The target is the PAZ domain of Piwi, a small-RNA-binding protein from Drosophila melanogaster.

Target sequence: TIYDIMRRCSHNPARHQDEVRVNVLDLIVLTDYNNRTYRINDVDFGQTPKSTFSCKGRDISFVEYYLTKYNIRIRDHNQPLLISKNRDKALKTNASELVVLIPELCRVTG

The starting design is a 73-residue minibinder: QQYINPNKPFSLTQFIMQHDAMVDDGASAEEIMAFLRQAIRMPNVSPRARRPARRYLRYWRRALGLPPEDDDG

Computed backbone of the complex, before any changes:
């Protein structure tokens, strides 16, 4: 998984994020829960599965959202999050499809 | 209706998930567009979210059959 790649990167705080980006950006991943593939465009080290957003008038975390939507328990609540941009649907007159991904749920393809 | 807490930073990542959650939960196009307008104008929203928010707003306006909005942010 992408999670496993991140855990193998340097534990030196000065190098960790750059090493993660070097090893993870542009990889193609598969998410089994919806059987889709994505290319990783960015890593957000400022967000974790504990981060929240508003849903139906109340704040919920990504942890709660994945549990309720997919019945998936995210194990590491401190991992960074991934952003994918689906360029196959990106036209100047249409919205780009952006997707947030959880590293522990992303398997590397190939 | 307020969709974004003005007292906390709002990241690109949070923007993406909130839009997707609203769609999955069956929010109306009008509600989604109201969220998108807030994401464009509110100062606590990451600058990285503004262009995607404008692109999404154009998409939802087109989906409703509305004319293209003038470049108003």
């Amino acid at each position: 998984t992408i999670y496993d790649i991140m855990r193998r990167c340097s534990h030196n705080p000065a190098r960790h994020q750059d090493e993660v980006r070097v090893n993870v950006l542009d990889l193609i991943v598969l998410t089994d829960y919806n059987n889709r593939t994505y290319r990783i465009n960015d890593v957000d080290f400022g967000q974790t599965p504990k981060s929240t957003f508003s849903c139906k008038g109340r704040d919920i975390s990504f942890v709660e959202y994945y549990l309720t939507k997919y019945n998936i328990r995210i194990r590491d609540h401190n991992q960074p999050l991934l952003i994918s941009k689906n360029r196959d649907k990106a036209l100047k007159t249409n919205a780009s499809e952006l997707v947030v991904l959880i590293p522990e749920l992303c398997r590397v393809t190939g | 209706q307020q969709y974004i807490n003005p007292n906390k930073p709002f990241s690109l990542t949070q923007f993406i998930m909130q839009h997707d959650a609203m769609v999955d939960d069956g929010a109306s196009a009008e509600e989604i567009m109201a969220f998108l307008r807030q994401a464009i104008r509110m100062p606590n929203v990451s600058p990285r979210a503004r262009r995607p928010a404008r692109r999404y707003l154009r998409y939802w306006r087109r989906a409703l059959g509305l004319p293209p909005e003038d470049d108003d942010g």

The target's site has a hydrophobic center, formed by strand residues F53, I83, L98, V99 and V100 and helical residues F62 and Y65. Polar residues such as D44, Q47 and S96 surround it. The binder meets this surface mainly with helix 1, supported by helix 3.

All structures and binding outcomes here are computational predictions, not measurements. Each step makes substitutions in the baseline, the best binder so far.

## Step 1: I16A

What happens to binding when the binder carries I16A?

Result: Predicted binding deteriorates slightly, so the baseline stays. In helix 1, I16 rests against target I83, L98, V99 and V100, whereas alanine reaches only L98. The smaller side chain probably leaves this hydrophobic patch less well covered.

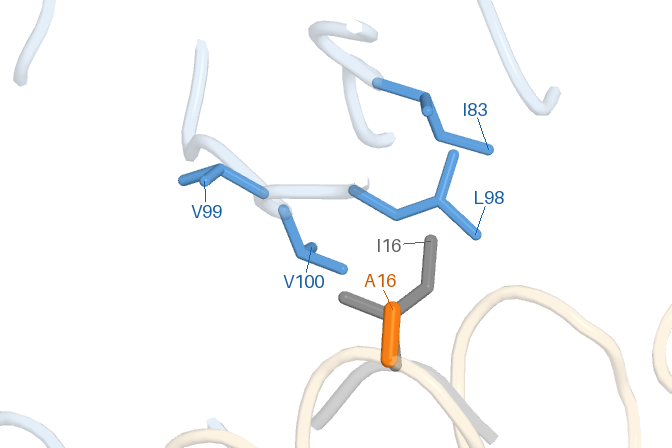
I16A, with the old side chain gray, the new one orange, and target I83, L98, V99 and V100 blue. Here and below, any dashes link polar atoms that lie close in one sampled model; the text follows the consensus of the predictions, so the two can differ.

## Step 2: M17Y/Y59L

Does M17Y/Y59L improve recognition of the target?

Result: No, predicted recognition worsens greatly, and both are dropped. Binder M17 lay among target F53, F62, Y65 and V100, while Y59 in helix 3 touched target A95. The variant cannot be placed reliably. A rigid tyrosine may not fit where flexible methionine did, but neither substitution is tested alone.

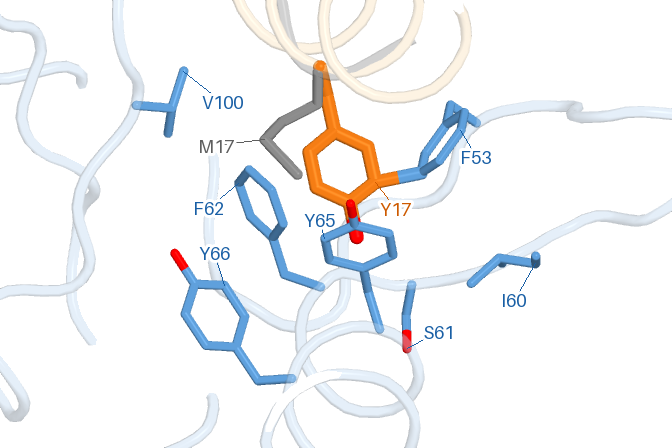
M17Y among target F53, F62, Y65, Y66 and V100.

## Step 3: Y3T/Q18Y

How does Y3T/Q18Y change binding?

Result: It erodes predicted binding and is discarded. In helix 1, Y18 still touches target F53 and S54 but lacks glutamine's hydrogen bond to the S54 backbone. Binder loop position 3 loses a marginal contact, and I16 loses some packing. Any of these losses could contribute.

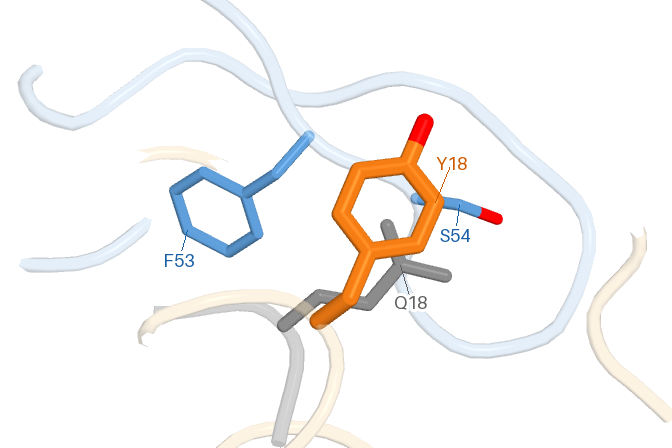
Q18Y beside target F53 and S54.

## Step 4: R55E

Suppose R55E is introduced. What happens to binding?

Result: Predicted binding stays put, as does the baseline. In helix 3, R55 sits near the target's positive K85, while glutamate ends up near its negative E97. One repulsion apparently replaces another.

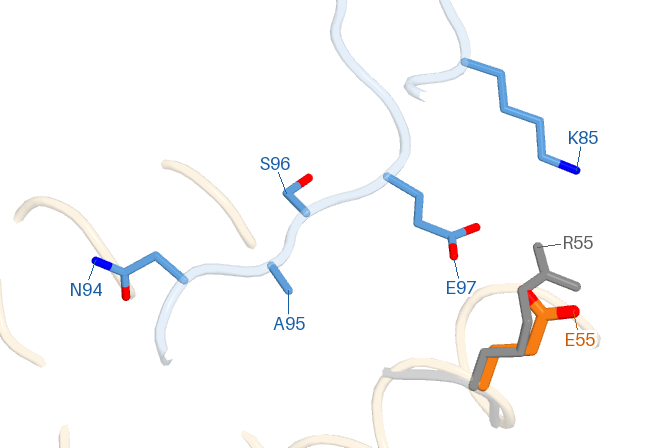
R55E near target K85, S96 and E97.

## Step 5: Y56T

What happens to binding when the binder carries Y56T?

Result: Binding is predicted to deteriorate, so Y56 stays. This helix 3 tyrosine lies against target A95 and S96 and hydrogen-bonds to the L98 backbone. Threonine engages only A95, through packing and a backbone hydrogen bond. The smaller footprint may matter in this baseline.

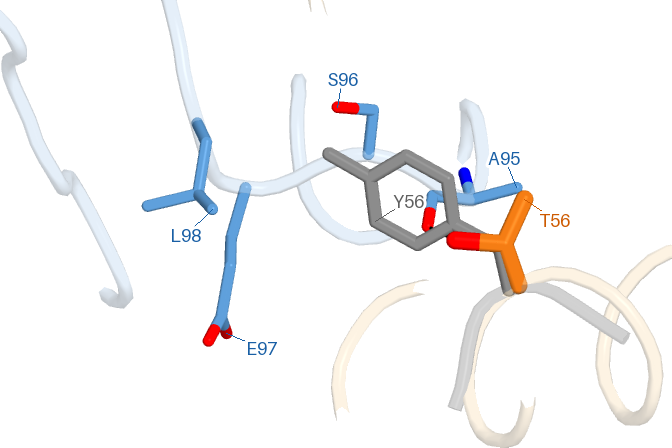
Y56T beside target A95, S96, E97 and L98.

## Step 6: T13V/D20N

Does T13V/D20N confer improved recognition?

Result: Yes, predicted recognition improves, and both enter the baseline. In helix 1, V13 gives up threonine's hydrogen bond to target D44 but packs against D44, Q47, F62, I83 and V100. Binder N20 gains a hydrogen bond to the target's L98 backbone, plausibly because its amide can donate one where aspartate cannot. Either substitution, or both, could be responsible.

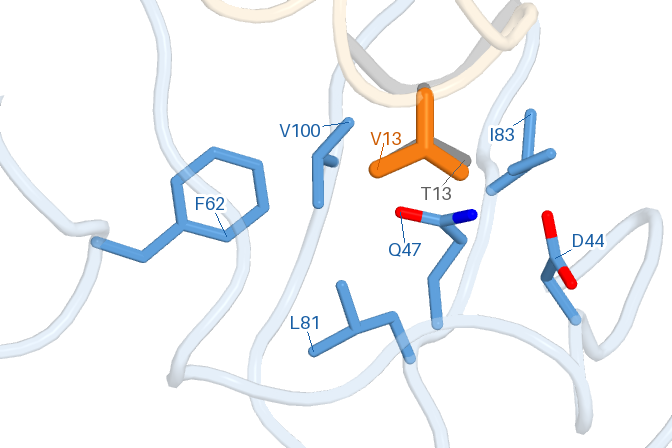
T13V among target D44, Q47, F62, I83 and V100.

## Step 7: D25W

How does D25W change binding?

Result: It leaves predicted binding as is and is not kept. Position 25 in helix 1 exchanges a salt bridge with target K69 for packing against C55 and K56, apparently an even trade.

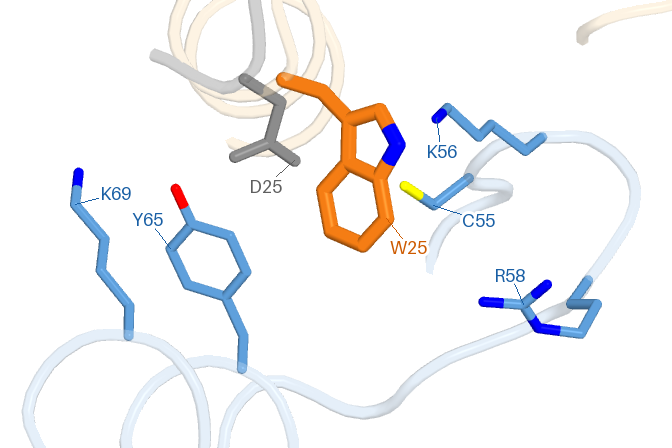
D25W near target C55, K56, Y65 and K69.

## Step 8: M17F/A21I

If M17F/A21I is introduced, what happens to binding?

Result: Predicted binding decreases sharply, and the baseline stands. Binder F17 keeps methionine's aromatic partners and adds target V100, while I21, like alanine, touches target F53 and Y65. These contacts do not explain the loss, though a rigid ring and a beta-branched neighbor might crowd each other.

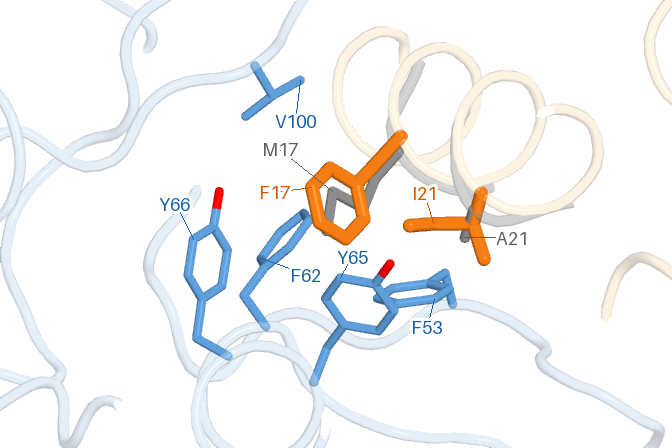
M17F/A21I against target F53, F62, Y65, Y66 and V100.

## Step 9: H19Y/D25E

What happens to binding when the binder carries H19Y/D25E?

Result: Predicted binding stays level, and neither is adopted. In helix 1, H19 only grazed target A95, whereas tyrosine meets S96 and hydrogen-bonds to the N94 backbone. Binder E25 keeps the salt bridge to target K69, adds one to K56 and hydrogen-bonds to Y65. Such polar contacts may barely repay the cost of displacing water.

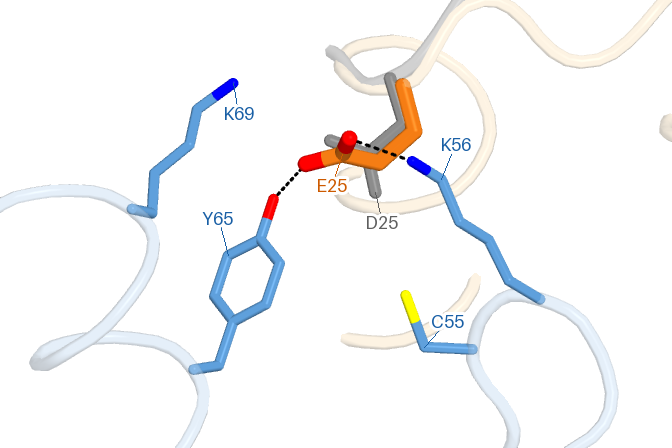
D25E near target C55, K56, Y65 and K69.

## Step 10: D25E

Does D25E alone improve recognition?

Result: No, predicted recognition is unaffected, and D25 stays. The longer acid forms its salt bridge with target K56 instead of K69. This outcome suggests that H19Y also did little in the preceding pair.

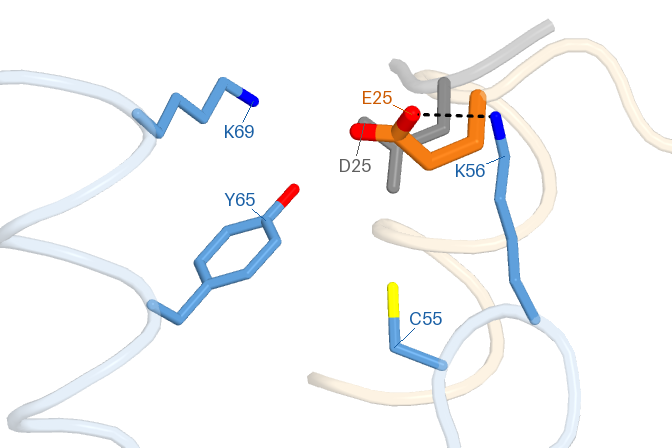
D25E with target C55, K56, Y65 and K69.

## Step 11: Q14Y/D25W

How does Q14Y/D25W change binding?

Result: It severely erodes predicted binding and is dropped. In helix 1, Q14 hydrogen-bonded to the target's T52 backbone. Tyrosine bonds to Q47 instead and lies against Q47, S51 and T52. Binder W25 again gives up the salt bridge, but was neutral alone, so Q14Y is the likely cause, perhaps through its bulk or the lost backbone bond.

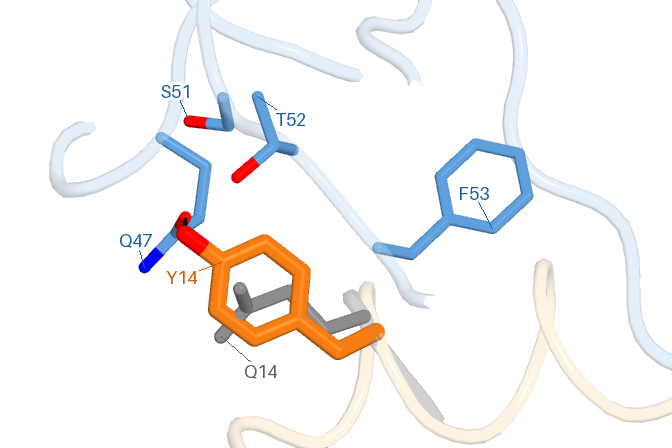
Q14Y beside target Q47, S51, T52 and F53.

## Step 12: V13L/H19Y

Suppose V13L/H19Y is introduced. What happens to binding?

Result: Predicted binding decreases, so the baseline holds. Binder L13 reaches target L81 but loses F62, while binder Y19 repeats its contacts from step 9. Since tyrosine was tolerated there, the likelier problem is that leucine fits less well than compact valine.

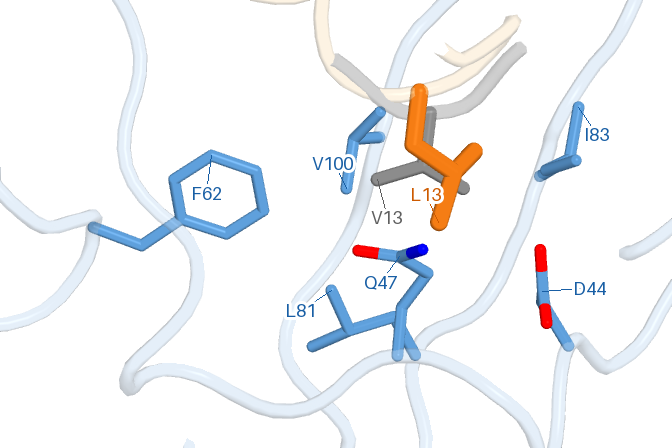
V13L among target D44, Q47, F62, L81, I83 and V100.

## Step 13: A21L

What happens to binding when the binder carries A21L?

Result: Binding is predicted to improve, and L21 joins the baseline. Leucine keeps alanine's contacts with target F53 and Y65 and extends to C55, probably burying more hydrophobic surface. Isoleucine did not reach C55 in step 8, although M17F complicates that comparison.

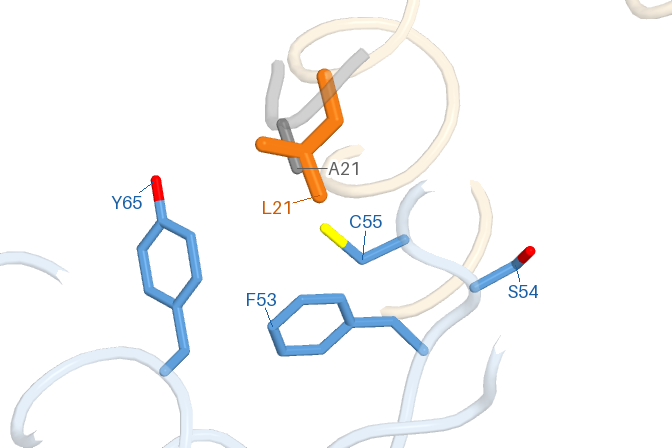
A21L against target F53, S54, C55 and Y65.

## Step 14: Y56D

Does Y56D confer improved recognition?

Result: No, predicted recognition is about the same, and Y56 is retained. Tyrosine packed against target A95 and E97 and bonded to the E97 and L98 backbone, while aspartate merely brushes S96 and E97. The contacts do not explain why this is tolerated when Y56T, on an earlier baseline, was not.

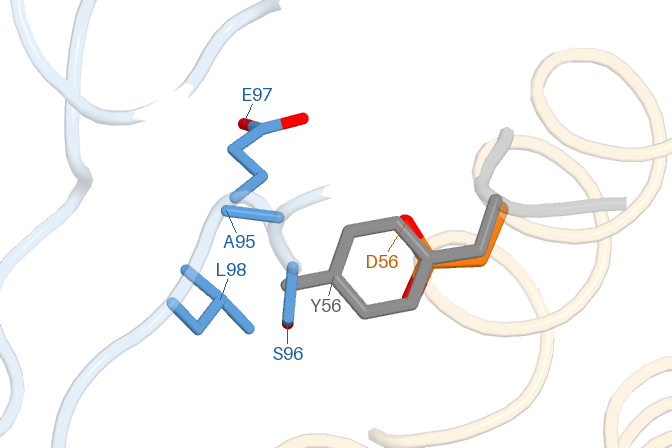
Y56D beside target A95, S96, E97 and L98.

## Step 15: Y59M

Briefly, how does Y59M change binding?

Result: It leaves predicted binding as is and is not carried forward. Tyrosine rested on target A95, and methionine only skims N94 and A95. This loop contact seems to contribute little.

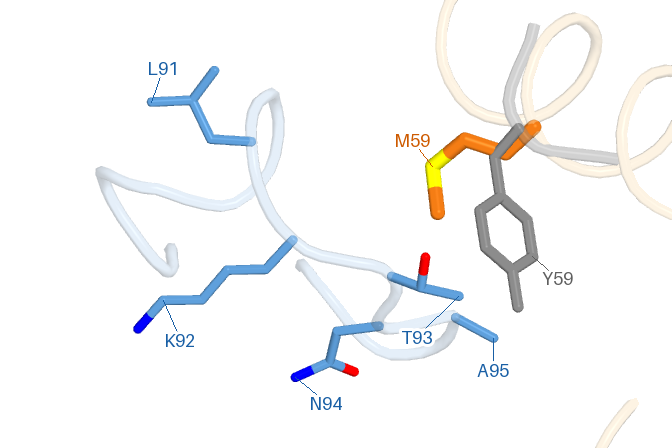
Y59M near target T93, N94 and A95.

## Step 16: H19Y/P52A

If H19Y/P52A is introduced, what happens to binding?

Result: Predicted binding increases slightly, and both enter the baseline. Binder position 19 trades packing against target A95 for a faint touch on N94, and position 52 in helix 3 loses target L98. Elsewhere, binder S11 and Q14 gain hydrogen bonds to target Q47. The benefit may be indirect and cannot be assigned to either substitution.

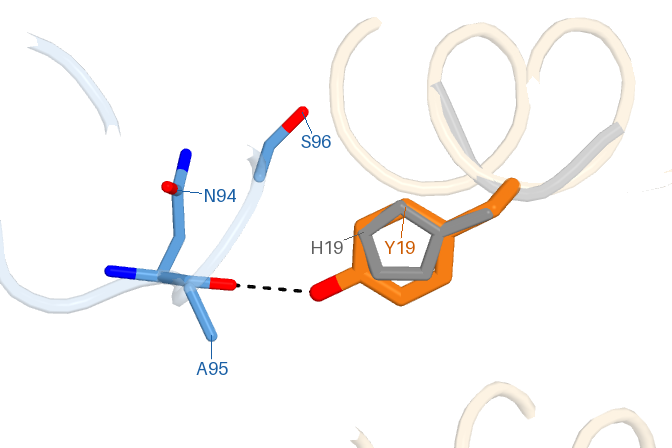
H19Y near target N94, A95 and S96.

## Step 17: V13K/I16Y

What happens to binding when the binder carries V13K/I16Y?

Result: Predicted binding deteriorates greatly, and both are discarded. Binder K13 forms a salt bridge with target D44 but loses valine's packing. Binder Y16 leaves target I83, V99 and V100 for S96 and E97, keeping L98. The binder shifts position, probably because these larger, more polar residues suit the hydrophobic center poorly.

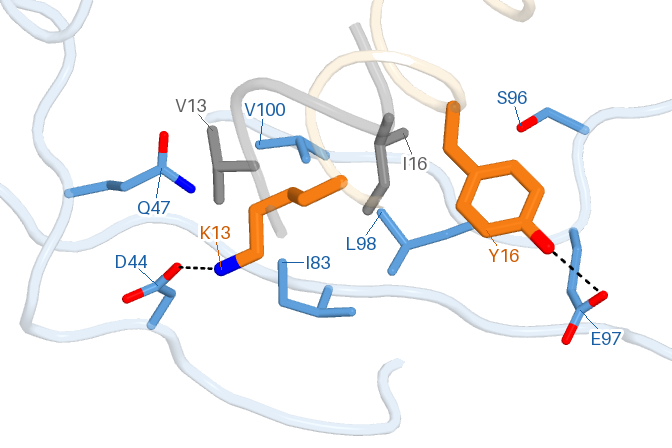
V13K/I16Y with target D44, I83, S96, E97, L98 and V100.

## Step 18: Y19R/N20L

Does Y19R/N20L improve recognition?

Result: No, predicted recognition worsens greatly, and the baseline stays. Binder N20 hydrogen-bonded to target S96 and the L98 backbone, which a leucine side chain cannot do; it just grazes Y65. Binder R19 makes no lasting contact. Since Y19 made little contact either, the lost bonds are the likelier cause, though N20L is not isolated.

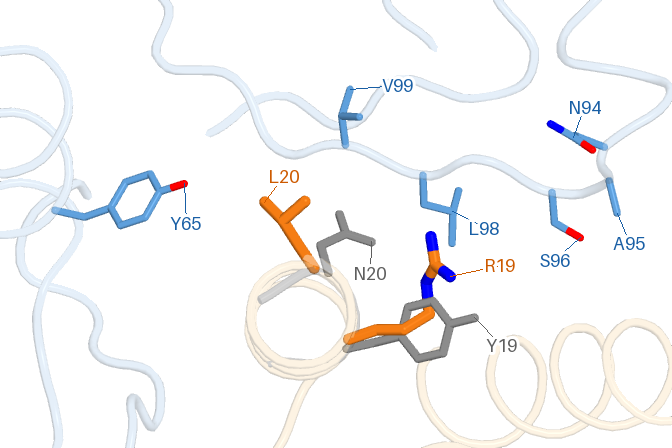
Y19R/N20L near target Y65, N94, S96 and L98.

## What the predictions favor

The best design carries T13V/H19Y/D20N/A21L/P52A and is predicted to bind far better than the starting design, with a confidently modelled interface.

Final sequence: QQYINPNKPFSLVQFIMQYNLMVDDGASAEEIMAFLRQAIRMPNVSPRARRAARRYLRYWRRALGLPPEDDDG

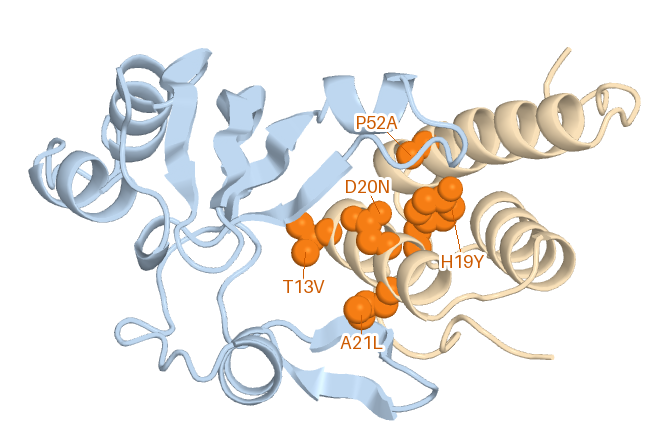
The final complex, with the target pale blue, the binder pale orange and the substituted side chains as orange spheres.

The predictions favor an aliphatic face on binder helix 1. Compact V13 and I16 cover target I83 and V100, flexible M17 lies among target F53, F62 and Y65, and L21 extends to target C55. Alongside them, amide side chains at binder positions 14 and 20 hydrogen-bond to the target's backbone at T52 and L98. Much of this evidence comes from paired substitutions, so individual roles remain inferences.

Binder positions 25, 55 and 59 tolerate the single substitutions tried, position 56 gives mixed results, and extra peripheral contacts bring little by themselves. The predictions argue against aromatic rings at binder positions 14, 16, 17 and 18, a longer or charged side chain at 13, a shortened one at 16, and the loss of hydrogen bonding at 20.